# A three-helix minibinder against an outer membrane beta-barrel protein from Rhodobacterales

The target is an outer membrane beta-barrel protein from Rhodobacterales; the sequence shown may be one domain of it. The binder is a 69-residue helical minibinder.

Target: MTFKTFIVAASLITGFTGQALAQDSADTWQGFYGGLLFSTVDPNSDTPVDPASGTGFGVFGGYNHALGGNWVIGGELGFASTTDHGIPAGTFSIENAITARGRVGYALDDLLLYGSLGYLSADATASGSAATLDIEGPVFGLGVEAMLSETVSARVEYLRGTLDLTGPGTDIDVQTDTFSIGVAFHF

Starting design: SENYEFLLKIKDYLLEIIETVAEEGPKAILDTLEEFKTYLEENAPEEYKAIAELAVAVLDAAIANVEAQ

Here is the predicted structure of the unmutated complex.
């Protein structure tokens, strides 16, 4: 993580101390929302085993609170389908993922630029193992969301997971990189 | 891998958008949005092409919103 990345994150956190050049855009995003998410998930492990990417579908719901001016803070819960990832011995699966995230965004009229931080919890299984394992850890997201109408938005999102895969005699670090498209309905 | 590098590039574009707003203001992100769109159109691996096309549509909406300001 570069020094510039830290400065940008700090700027989002301290945004209510700075006078934004844009005016009153955060009200567009105020309120509850729910939506659908389509994702590609790339789990990373130490080489030489490189699990294949897998696709998933999810739902999410959340609430945005306008802080005045351009700043939005929110919370979001997500629930995802199983993603399957090819490995030499068969398939590694991430199942029943639940995420809880806080979100800070900067609104530019019908555009929202956001970062998020949260936690993911899911089950994991692999071919050739009888054990169901736990996979969980912090997640960090970046995204762009645009209103398509007064009540519908769409987003492009990157999510990094720094996860632990745990079970009997097992404690392995797994990193995930996820590219997602979402559609949200605001009310 | 090609897939991993693609995902890192997406992260880099999203990060650049956020940094540009912080450093130069919101109107300055238009060039980066266009570059990100072009990158997705030209470089998506086969298995990501469908999701990349959807992402291009979202970026078109974002570009239109910036242009309308």
């Amino acid at each position: 993580m570069t020094f510039k990345t830290f400065i940008v994150a700090a700027s989002l956190i301290t945004g209510f101390t700075g006078q934004a050049l844009a005016q009153d855009s955060a009200d567009t995003w105020q309120g509850f929302y729910g939506g659908l998410l389509f994702s590609t998930v790339d789990p990373n492990s130490d080489t030489p085993v490189d699990p294949a990417s897998g696709t998933g579908f999810g739902v999410f719901g959340g609430y945005n609170h306008a802080l005045g001016g351009n700043w939005v803070i929110g919370g979001e819960l997500g629930f995802a389908s199983t993603t399957d990832h090819g490995i030499p011995a068969g398939t590694f699966s991430i199942e029943n993922a639940i995420t809880a995230r806080g979100r800070v965004g900067y609104a530019l009229d019908d555009l929202l630029l956001y970062g998020s931080l949260g936690y993911l919890s899911a089950d994991a299984t692999a071919s050739g193992s009888a054990a169901t394992l736990d996979i969980e850890g912090p997640v960090f997201g970046l995204g762009v969301e645009a209103m398509l109408s007064e009540t519908v938005s769409a987003r492009v999102e990157y999510l990094r997971g720094t996860l632990d895969l745990t079970g009997p005699g097992t404690d392995i670090d797994v990193q995930t990189d996820t590219f997602s498209i979402g559609v949200a309905f605001h009310f | 891998s090609e897939n991993y590098e693609f995902l890192l590039k997406i992260k880099d574009y999203l990060l650049e958008i956020i940094e540009t707003v912080a450093e130069e203001g919101p109107k300055a992100i238009l060039d980066t949005l266009e570059e990100f769109k072009t990158y997705l159109e030209e470089n998506a691996p086969e298995e990501y092409k469908a999701i990349a096309e959807l992402a291009v549509a979202v970026l078109d909406a974002a570009i239109a919103n910036v242009e309308a300001q």

Structures and outcomes here are computed, not measured: each variant's binding is judged from a modelled complex and the confidence placed in its interface.

In the starting model, helices 1 and 3 supply most of the contact. On helix 1, binder L7, I10 and F6 meet the target's F179, K11 and L14 meet its Y158, and I17 and V21 meet its L113. On helix 3, binder Y48 lies against the target's T40 and S53, while I51, A55 and V58 line strands that include F179 and V156. Binder P26 on helix 2 adds a contact with target L108. The side chains of binder N65 and Q69 hydrogen-bond to the target's backbone at D110 and L108.

## Round 1: I17M, V21I, Y48P

Three mutations are made together. On helix 1, I17 rests on the target's L113, and V21 touches Y106 and L113. On helix 3, Y48 contacts T40 and S53 and hydrogen-bonds to S53.

Predicted effect on affinity, I17M with V21I and Y48P: detrimental. The starting design stays the current lead. The model gives no reliable placement for the new side chains. Proline fits poorly inside a helix, so P48 may contribute, but the round cannot separate it from the other two.

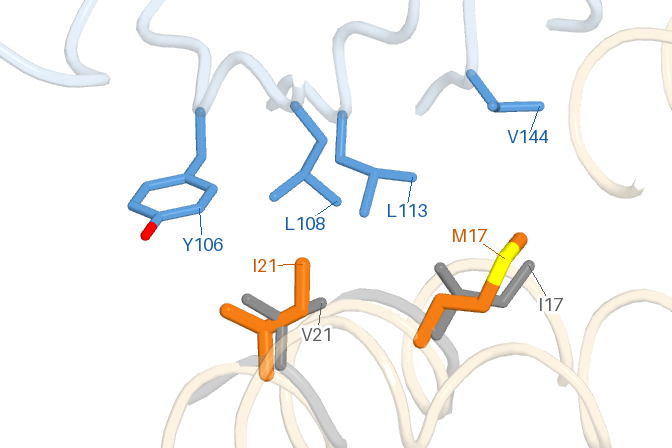
Close-up of I17M and V21I, with old side chains in gray, new ones in orange and target residues, including L108 and L113, in blue. These views use one predicted model apiece and draw its polar contacts as dashes; a bond that most other predictions lack is treated as absent in the text.

## Round 2: K11Y, V21A, I51G

K11 on helix 1 lies along the target's Y158, and V21 meets Y106 and L113. I51 on helix 3 covers S39, F179, S180 and I181.

Binding strength for the K11Y, V21A, I51G variant seems level with the current lead, by prediction, and the lead is unchanged. Y11 now reaches target F140, L142 and Y158, A21 touches F16, and G51 keeps only slight contact with F179 and I181. Elsewhere, binder I18 gains L12 and Y48 gains F179, while F6 loses F179. The broad aromatic surface of Y11 may offset what the small A21 and G51 give up.

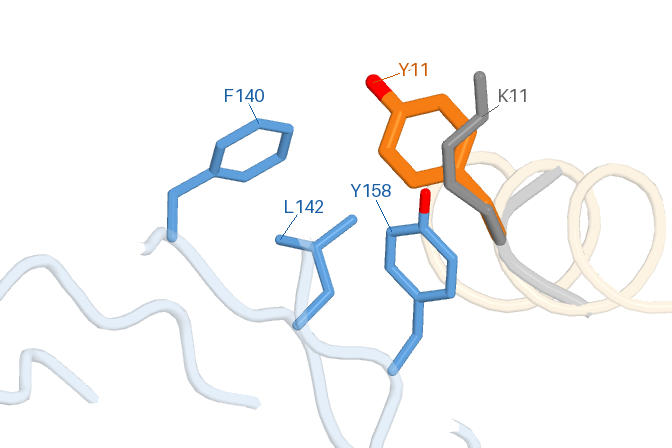
Close-up of K11Y beside target residues F140, L142 and Y158.

## Round 3: I17H

This single mutation returns to I17, whose apolar side chain sits against the target's L113 from helix 1.

Variant I17H -> predicted affinity loss, and a large one. The current lead stands. No trustworthy pose emerges, so H17's own contacts cannot be read. Because nothing else changes, the loss belongs to this substitution; a polar ring that can carry charge is probably a poor partner for leucine.

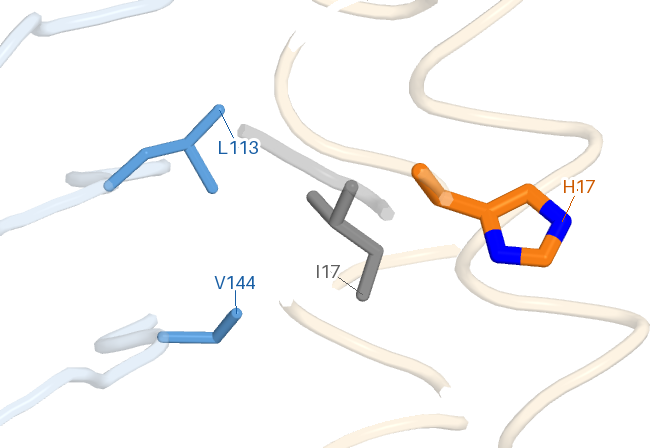
Close-up of I17H, laid onto the earlier design's pose near target L113 and V144.

## Round 4: I10K, V21F, E23D

All three positions are on helix 1. I10 rests on the target's F179, V21 touches Y106 and L113, and E23 has no lasting contact with the target.

Under I10K, V21F and E23D, the interface with the target is predicted to become much weaker. None of the mutations is carried forward. The variant's pose is too uncertain to assign new contacts. K10 would put a charge where an apolar side chain met an aromatic ring, a plausible handicap, though V21F and E23D are not excluded as causes.

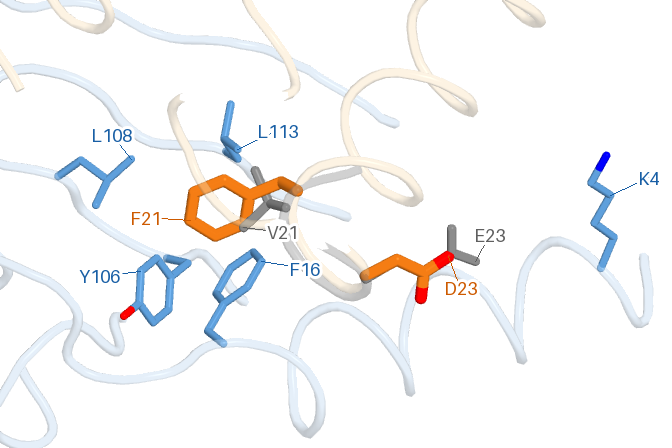
Close-up of V21F and E23D, with target residues including Y106, L108 and L113.

## Round 5: F6N, K11Q, L15V

Helix 1 changes at three places again. In the current lead, F6 meets the target's F179, K11 lies on Y158, and L15 contacts L142.

Tried F6N, K11Q and L15V together; binding to the target drops, per model. The lead is kept. The modelled interface is not secure enough to show what the new residues touch. Asparagine offers F179 much less apolar surface than phenylalanine does, which may matter, but the three effects remain entangled.

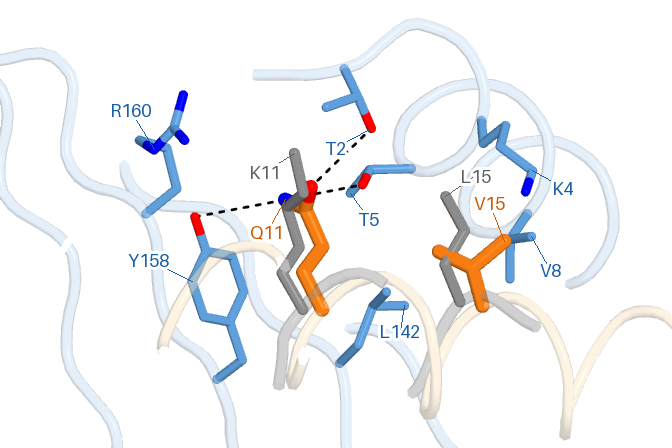
Close-up of K11Q and L15V, with target residues including V8, L142, Y158 and R160.

## Round 6: L14Y, I17P, A61P

L14 on helix 1 fits among the target's L142, G143, V144 and Y158, and I17 touches L113. A61 on helix 3 makes only glancing contact with A146 and L148.

Predicted effect on affinity, L14Y with I17P and A61P: strongly detrimental. The lead does not change, and the model finds no dependable arrangement for the variant. Two prolines within helices probably disturb the binder's own shape, although L14Y could also contribute.

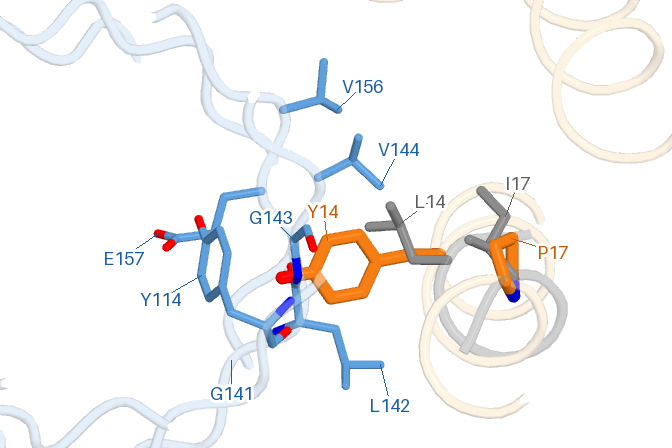
Close-up of L14Y and I17P, laid onto the earlier design's pose near target residues including L142, G143 and V144.

## Round 7: L7A, Y48F, A55S

L7 on helix 1 contacts the target's D42, D177 and F179. On helix 3, Y48 meets T40 and S53, with a hydrogen bond to S53, and A55 touches V156 and F179.

Binding strength for the L7A, Y48F, A55S variant seems higher than for the current lead, by prediction. All three mutations are carried forward. A7 keeps only D177, F48 now meets T40 and F179, and S55 keeps F179. Binder N3 gains a hydrogen bond to S53, L40 gains F179, and the backbone of E47 hydrogen-bonds to T40; F6 loses F179. The aromatic match between F48 and F179 may help, but the gain belongs to the set.

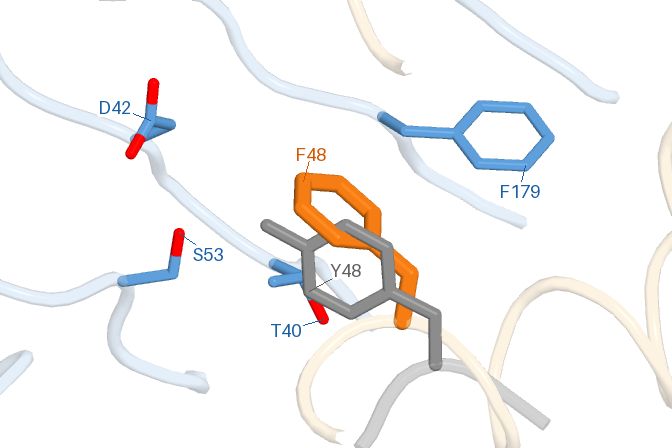
Close-up of Y48F near target T40, D42, S53 and F179.

## Round 8: L8A

One residue changes on helix 1. L8 only grazes the target's Y158, R160 and D177.

Variant L8A -> predicted affinity loss, again large. The current lead keeps L8. No credible pose is available for A8. The slight contacts at this position do not explain so large an effect; perhaps leucine's bulk also supports the binder's own packing.

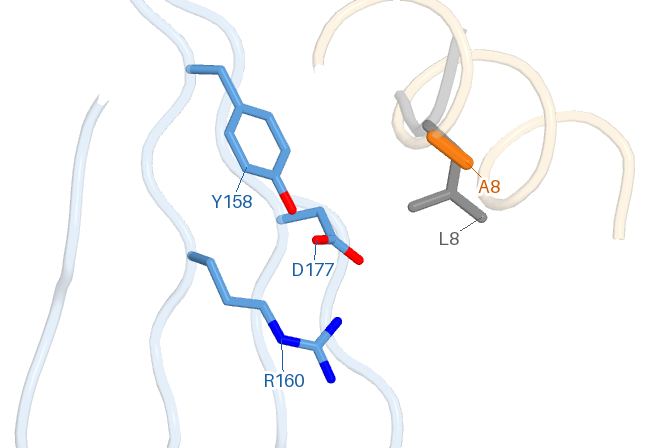
Close-up of L8A near target Y158, R160 and D177.

## Round 9: L8F, L59H

Position 8 changes again, now alongside helix 3. L8 skims the target's Y158, R160 and D177, and L59 lightly touches V156.

Under L8F and L59H, the interface with the target is expected to become much weaker. Both are dropped. The model leaves the new contacts unresolved. The larger F8 may not fit where leucine does, and H59 brings polarity beside a valine; the pair does not show which matters more.

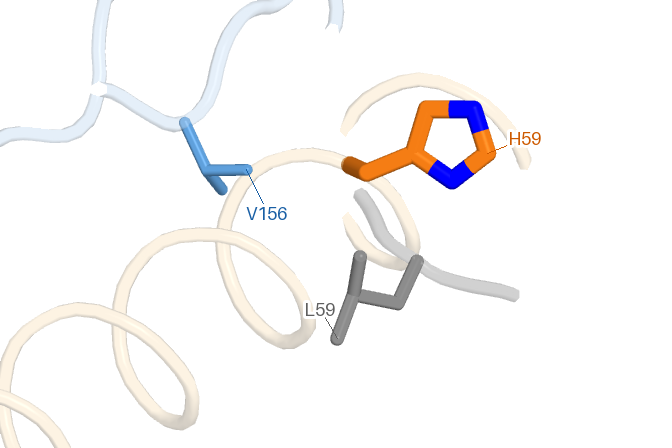
Close-up of L59H, laid onto the earlier design's pose near target V156.

## Round 10: I18M

I18, on helix 1, has only light contact with the target's L113, Y114 and L142.

Tried I18M; binding to the target rises, per model. M18 joins the lead beside A7, F48 and S55. It makes fuller contact with target L12 and L113. As the only mutation in the round, it accounts for the predicted gain, and methionine's long, flexible, apolar side chain plausibly suits these leucines.

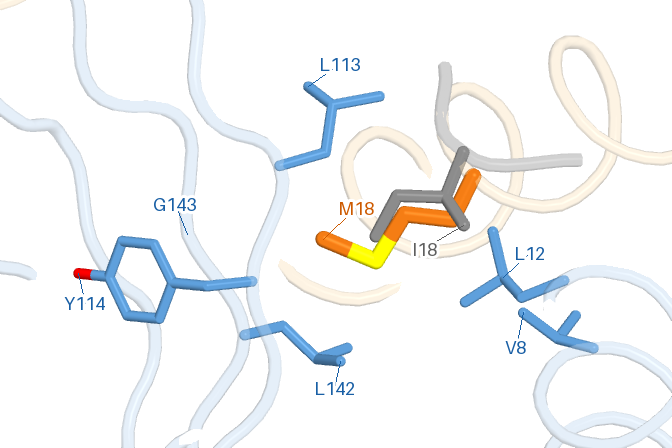
Close-up of I18M near target residues including L12, L113, Y114 and L142.

## Round 11: S1L, V21A

S1, in the loop before helix 1, brushes the target's D42 and D50. V21 on helix 1 rests on L113.

Predicted effect on affinity, S1L with V21A: detrimental. The lead keeps S1 and V21. L1 has only a faint contact with D50, and A21 only a faint one with L113. Binder A7 contacts D177 more firmly and I29 gains L113, without rescuing the prediction. Alanine's smaller side chain probably covers L113 less well, though S1L may share the blame.

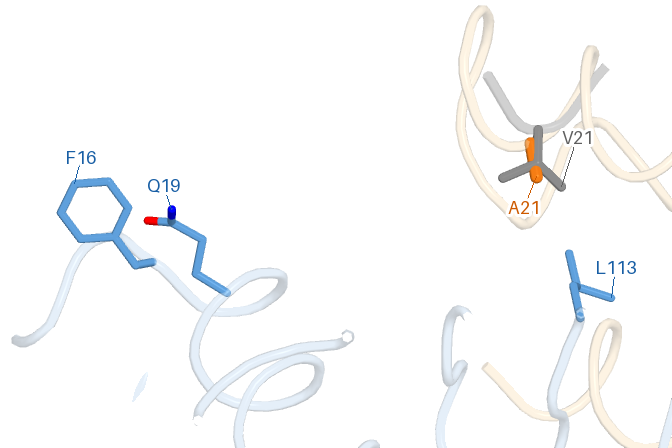
Close-up of V21A near target F16, Q19 and L113.

## Round 12: L8M, A62M

L8 on helix 1 grazes the target's Y158, R160 and D177. A62 on helix 3 lightly touches L111, V144 and A146.

Binding strength for the L8M, A62M variant seems level with the current lead, by prediction, so neither mutation is adopted. M8 contacts Y158 and D177 more fully, and M62 meets V144, E145 and A146. Binder L14 gains V144, V21 gains L108 and F36 gains V156. In exchange, the E47 backbone loses its hydrogen bond to T40, and V58 loses R155 and I181. The larger side chains add contact, but the losses elsewhere may cancel it.

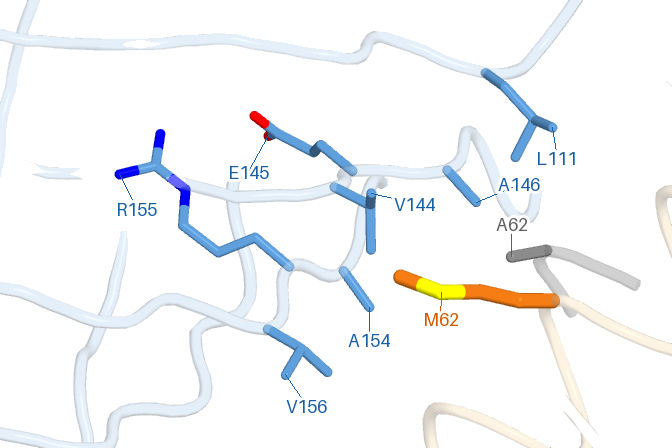
Close-up of A62M near target residues including L111, V144, E145 and A146.

## Round 13: A7L, K11R

Two helix 1 residues change. A7 has slight contact with the target's Y158 and D177, and K11 lies on Y158. A7L restores the starting design's residue.

Variant A7L, K11R -> predicted affinity gain. Both mutations enter the lead. L7 again meets D42, D177 and F179. R11 keeps Y158 but comes near the target's R160, a like charge and a possible liability. Binder F48 gains S53, while E47 loses its contact with S53 and its backbone hydrogen bond to T40. The regained apolar contact with F179 is a likely help, but R11's share is unknown.

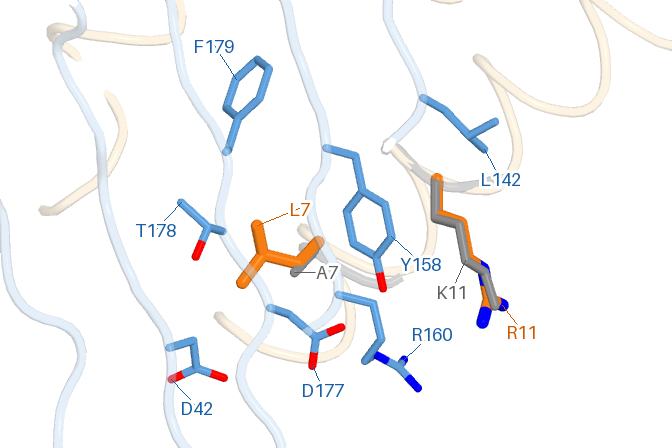
Close-up of A7L and K11R, with target residues including D42, Y158, R160 and F179.

## Round 14: S55T

S55, on helix 3, sits against the target's F179.

Under S55T, the interface with the target is predicted to become far weaker. S55 stays. T55 has no reliable modelled position. Threonine is bulkier than serine, so crowding is one possible reason, but the contacts do not establish it.

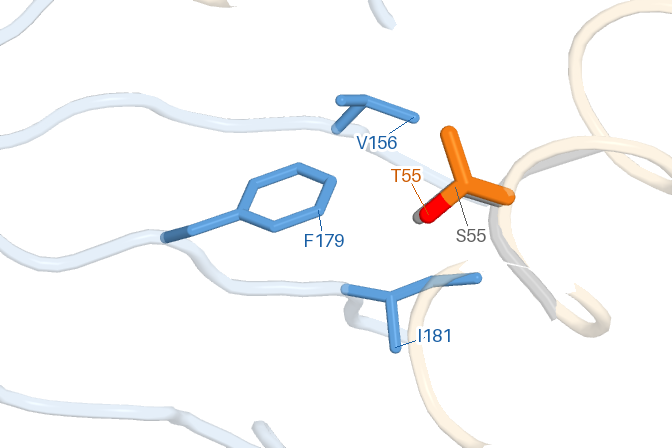
Close-up of S55T near target V156, F179 and I181.

## Round 15: L8T, L14R, F48V

On helix 1, L8 has faint contact with the target's Y158 and R160, and L14 meets L142, G143 and Y158. F48 on helix 3 contacts T40, S53 and F179.

Tried L8T, L14R and F48V together; binding to the target drops sharply, per model. The lead is unchanged, and the variant's contacts cannot be trusted. R14 would set a charge beside apolar L142, a plausible cost, but the other two mutations could also weaken the fit.

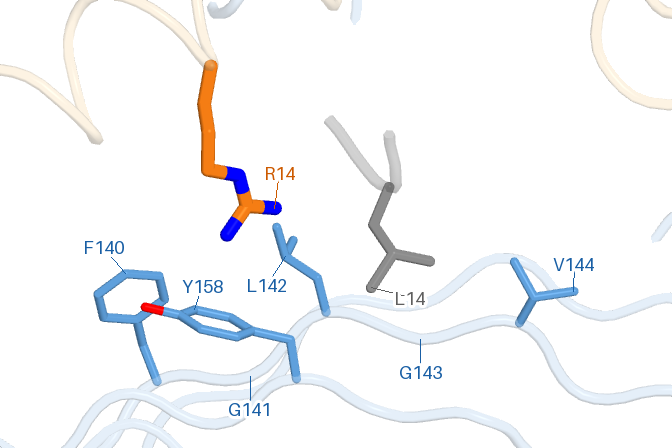
Close-up of L14R, laid onto the earlier design's pose near target residues including L142, G143 and Y158.

## Round 16: E23S, F48Y, L59Q

E23 on helix 1 has no lasting target contact. On helix 3, F48 meets the target's T40, S53 and F179, and L59 lightly touches V156. F48Y would bring back the starting residue.

Predicted effect on affinity, E23S with F48Y and L59Q: strongly detrimental. F48 and its neighbors stay as they are. With no settled pose, the contacts do not explain the result. Polar Q59 may sit badly near V156, but this round cannot single it out.

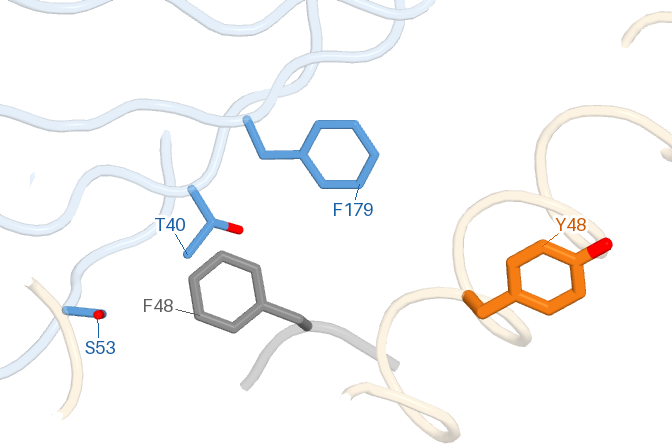
Close-up of F48Y, laid onto the earlier design's pose near target T40, S53 and F179.

## Round 17: A50E, V66I

Both mutations are on helix 3. A50 grazes the target's F38, and V66 lightly touches L111.

Binding strength for the A50E, V66I variant seems higher than for the current lead, by prediction, and both mutations are adopted. E50 still only grazes F38, whereas I66 now meets L108 and L111. Binder M18 gains L142, E47 regains S53, and the side chain of N65 hydrogen-bonds to the backbone of M147; V58 loses I181. Isoleucine's extra apolar bulk probably helps at L108 and L111, though A50E is not tested apart from it.

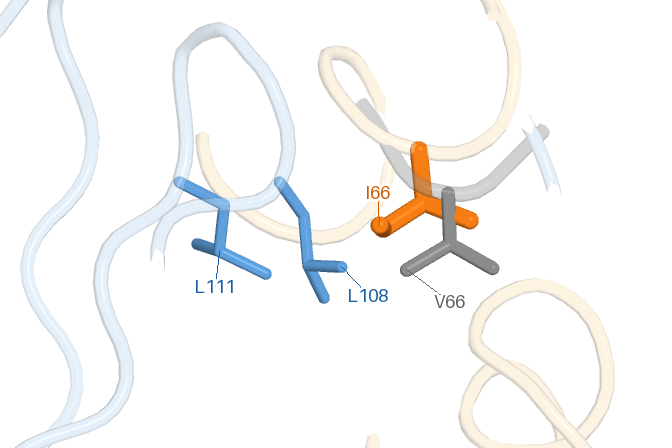
Close-up of V66I near target L108 and L111.

## The final design

The round 17 variant is the overall best, with a far stronger predicted interface than the starting design. It differs by K11R, I18M, Y48F, A50E, A55S and V66I.

Final design: SENYEFLLKIRDYLLEIMETVAEEGPKAILDTLEEFKTYLEENAPEEFKEIAELSVAVLDAAIANIEAQ

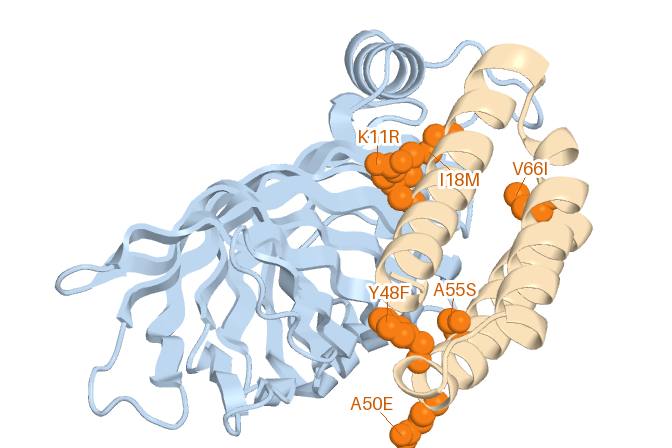
The whole final complex, target in pale blue and binder in pale orange, with side chains that differ from the start shown as orange spheres.

## What this target wants from a binder

The predictions favor an apolar helix 1. Leucine at 7 and isoleucine at 10 serve the target's F179, leucine at 14 and 15 serves L142, and isoleucine at 17 serves L113. The clearest warning is I17H, which fails alone; charge at 10 or 14 appears only in losing combinations. Methionine at 18 has clean support. L8 deserves protection despite its light target contact: alanine there fails alone, while methionine is tolerated alongside A62M. Valine remains the safest choice at 21, since alanine gives one level and one weaker result in mixed sets.

On helix 3, the predictions favor phenylalanine at 48, near T40, S53 and F179, and a small serine at 55, where threonine alone is costly. Isoleucine at 66 suits L108 and L111, with the caveat that it arrives with A50E. Leucine at 59 is best left alone, as both polar replacements sit in losing sets.

Polar groups have a place at the edges. In the final model, binder E19 forms a salt bridge with target K4, N3 and E47 hydrogen-bond at S53, and N65 and Q69 hydrogen-bond to the target's backbone; none of these five is tested by mutation. R11 accompanies a gain but sits near R160, so its value is uncertain. Prolines within the helices are best avoided, since every set containing one is predicted to bind less well.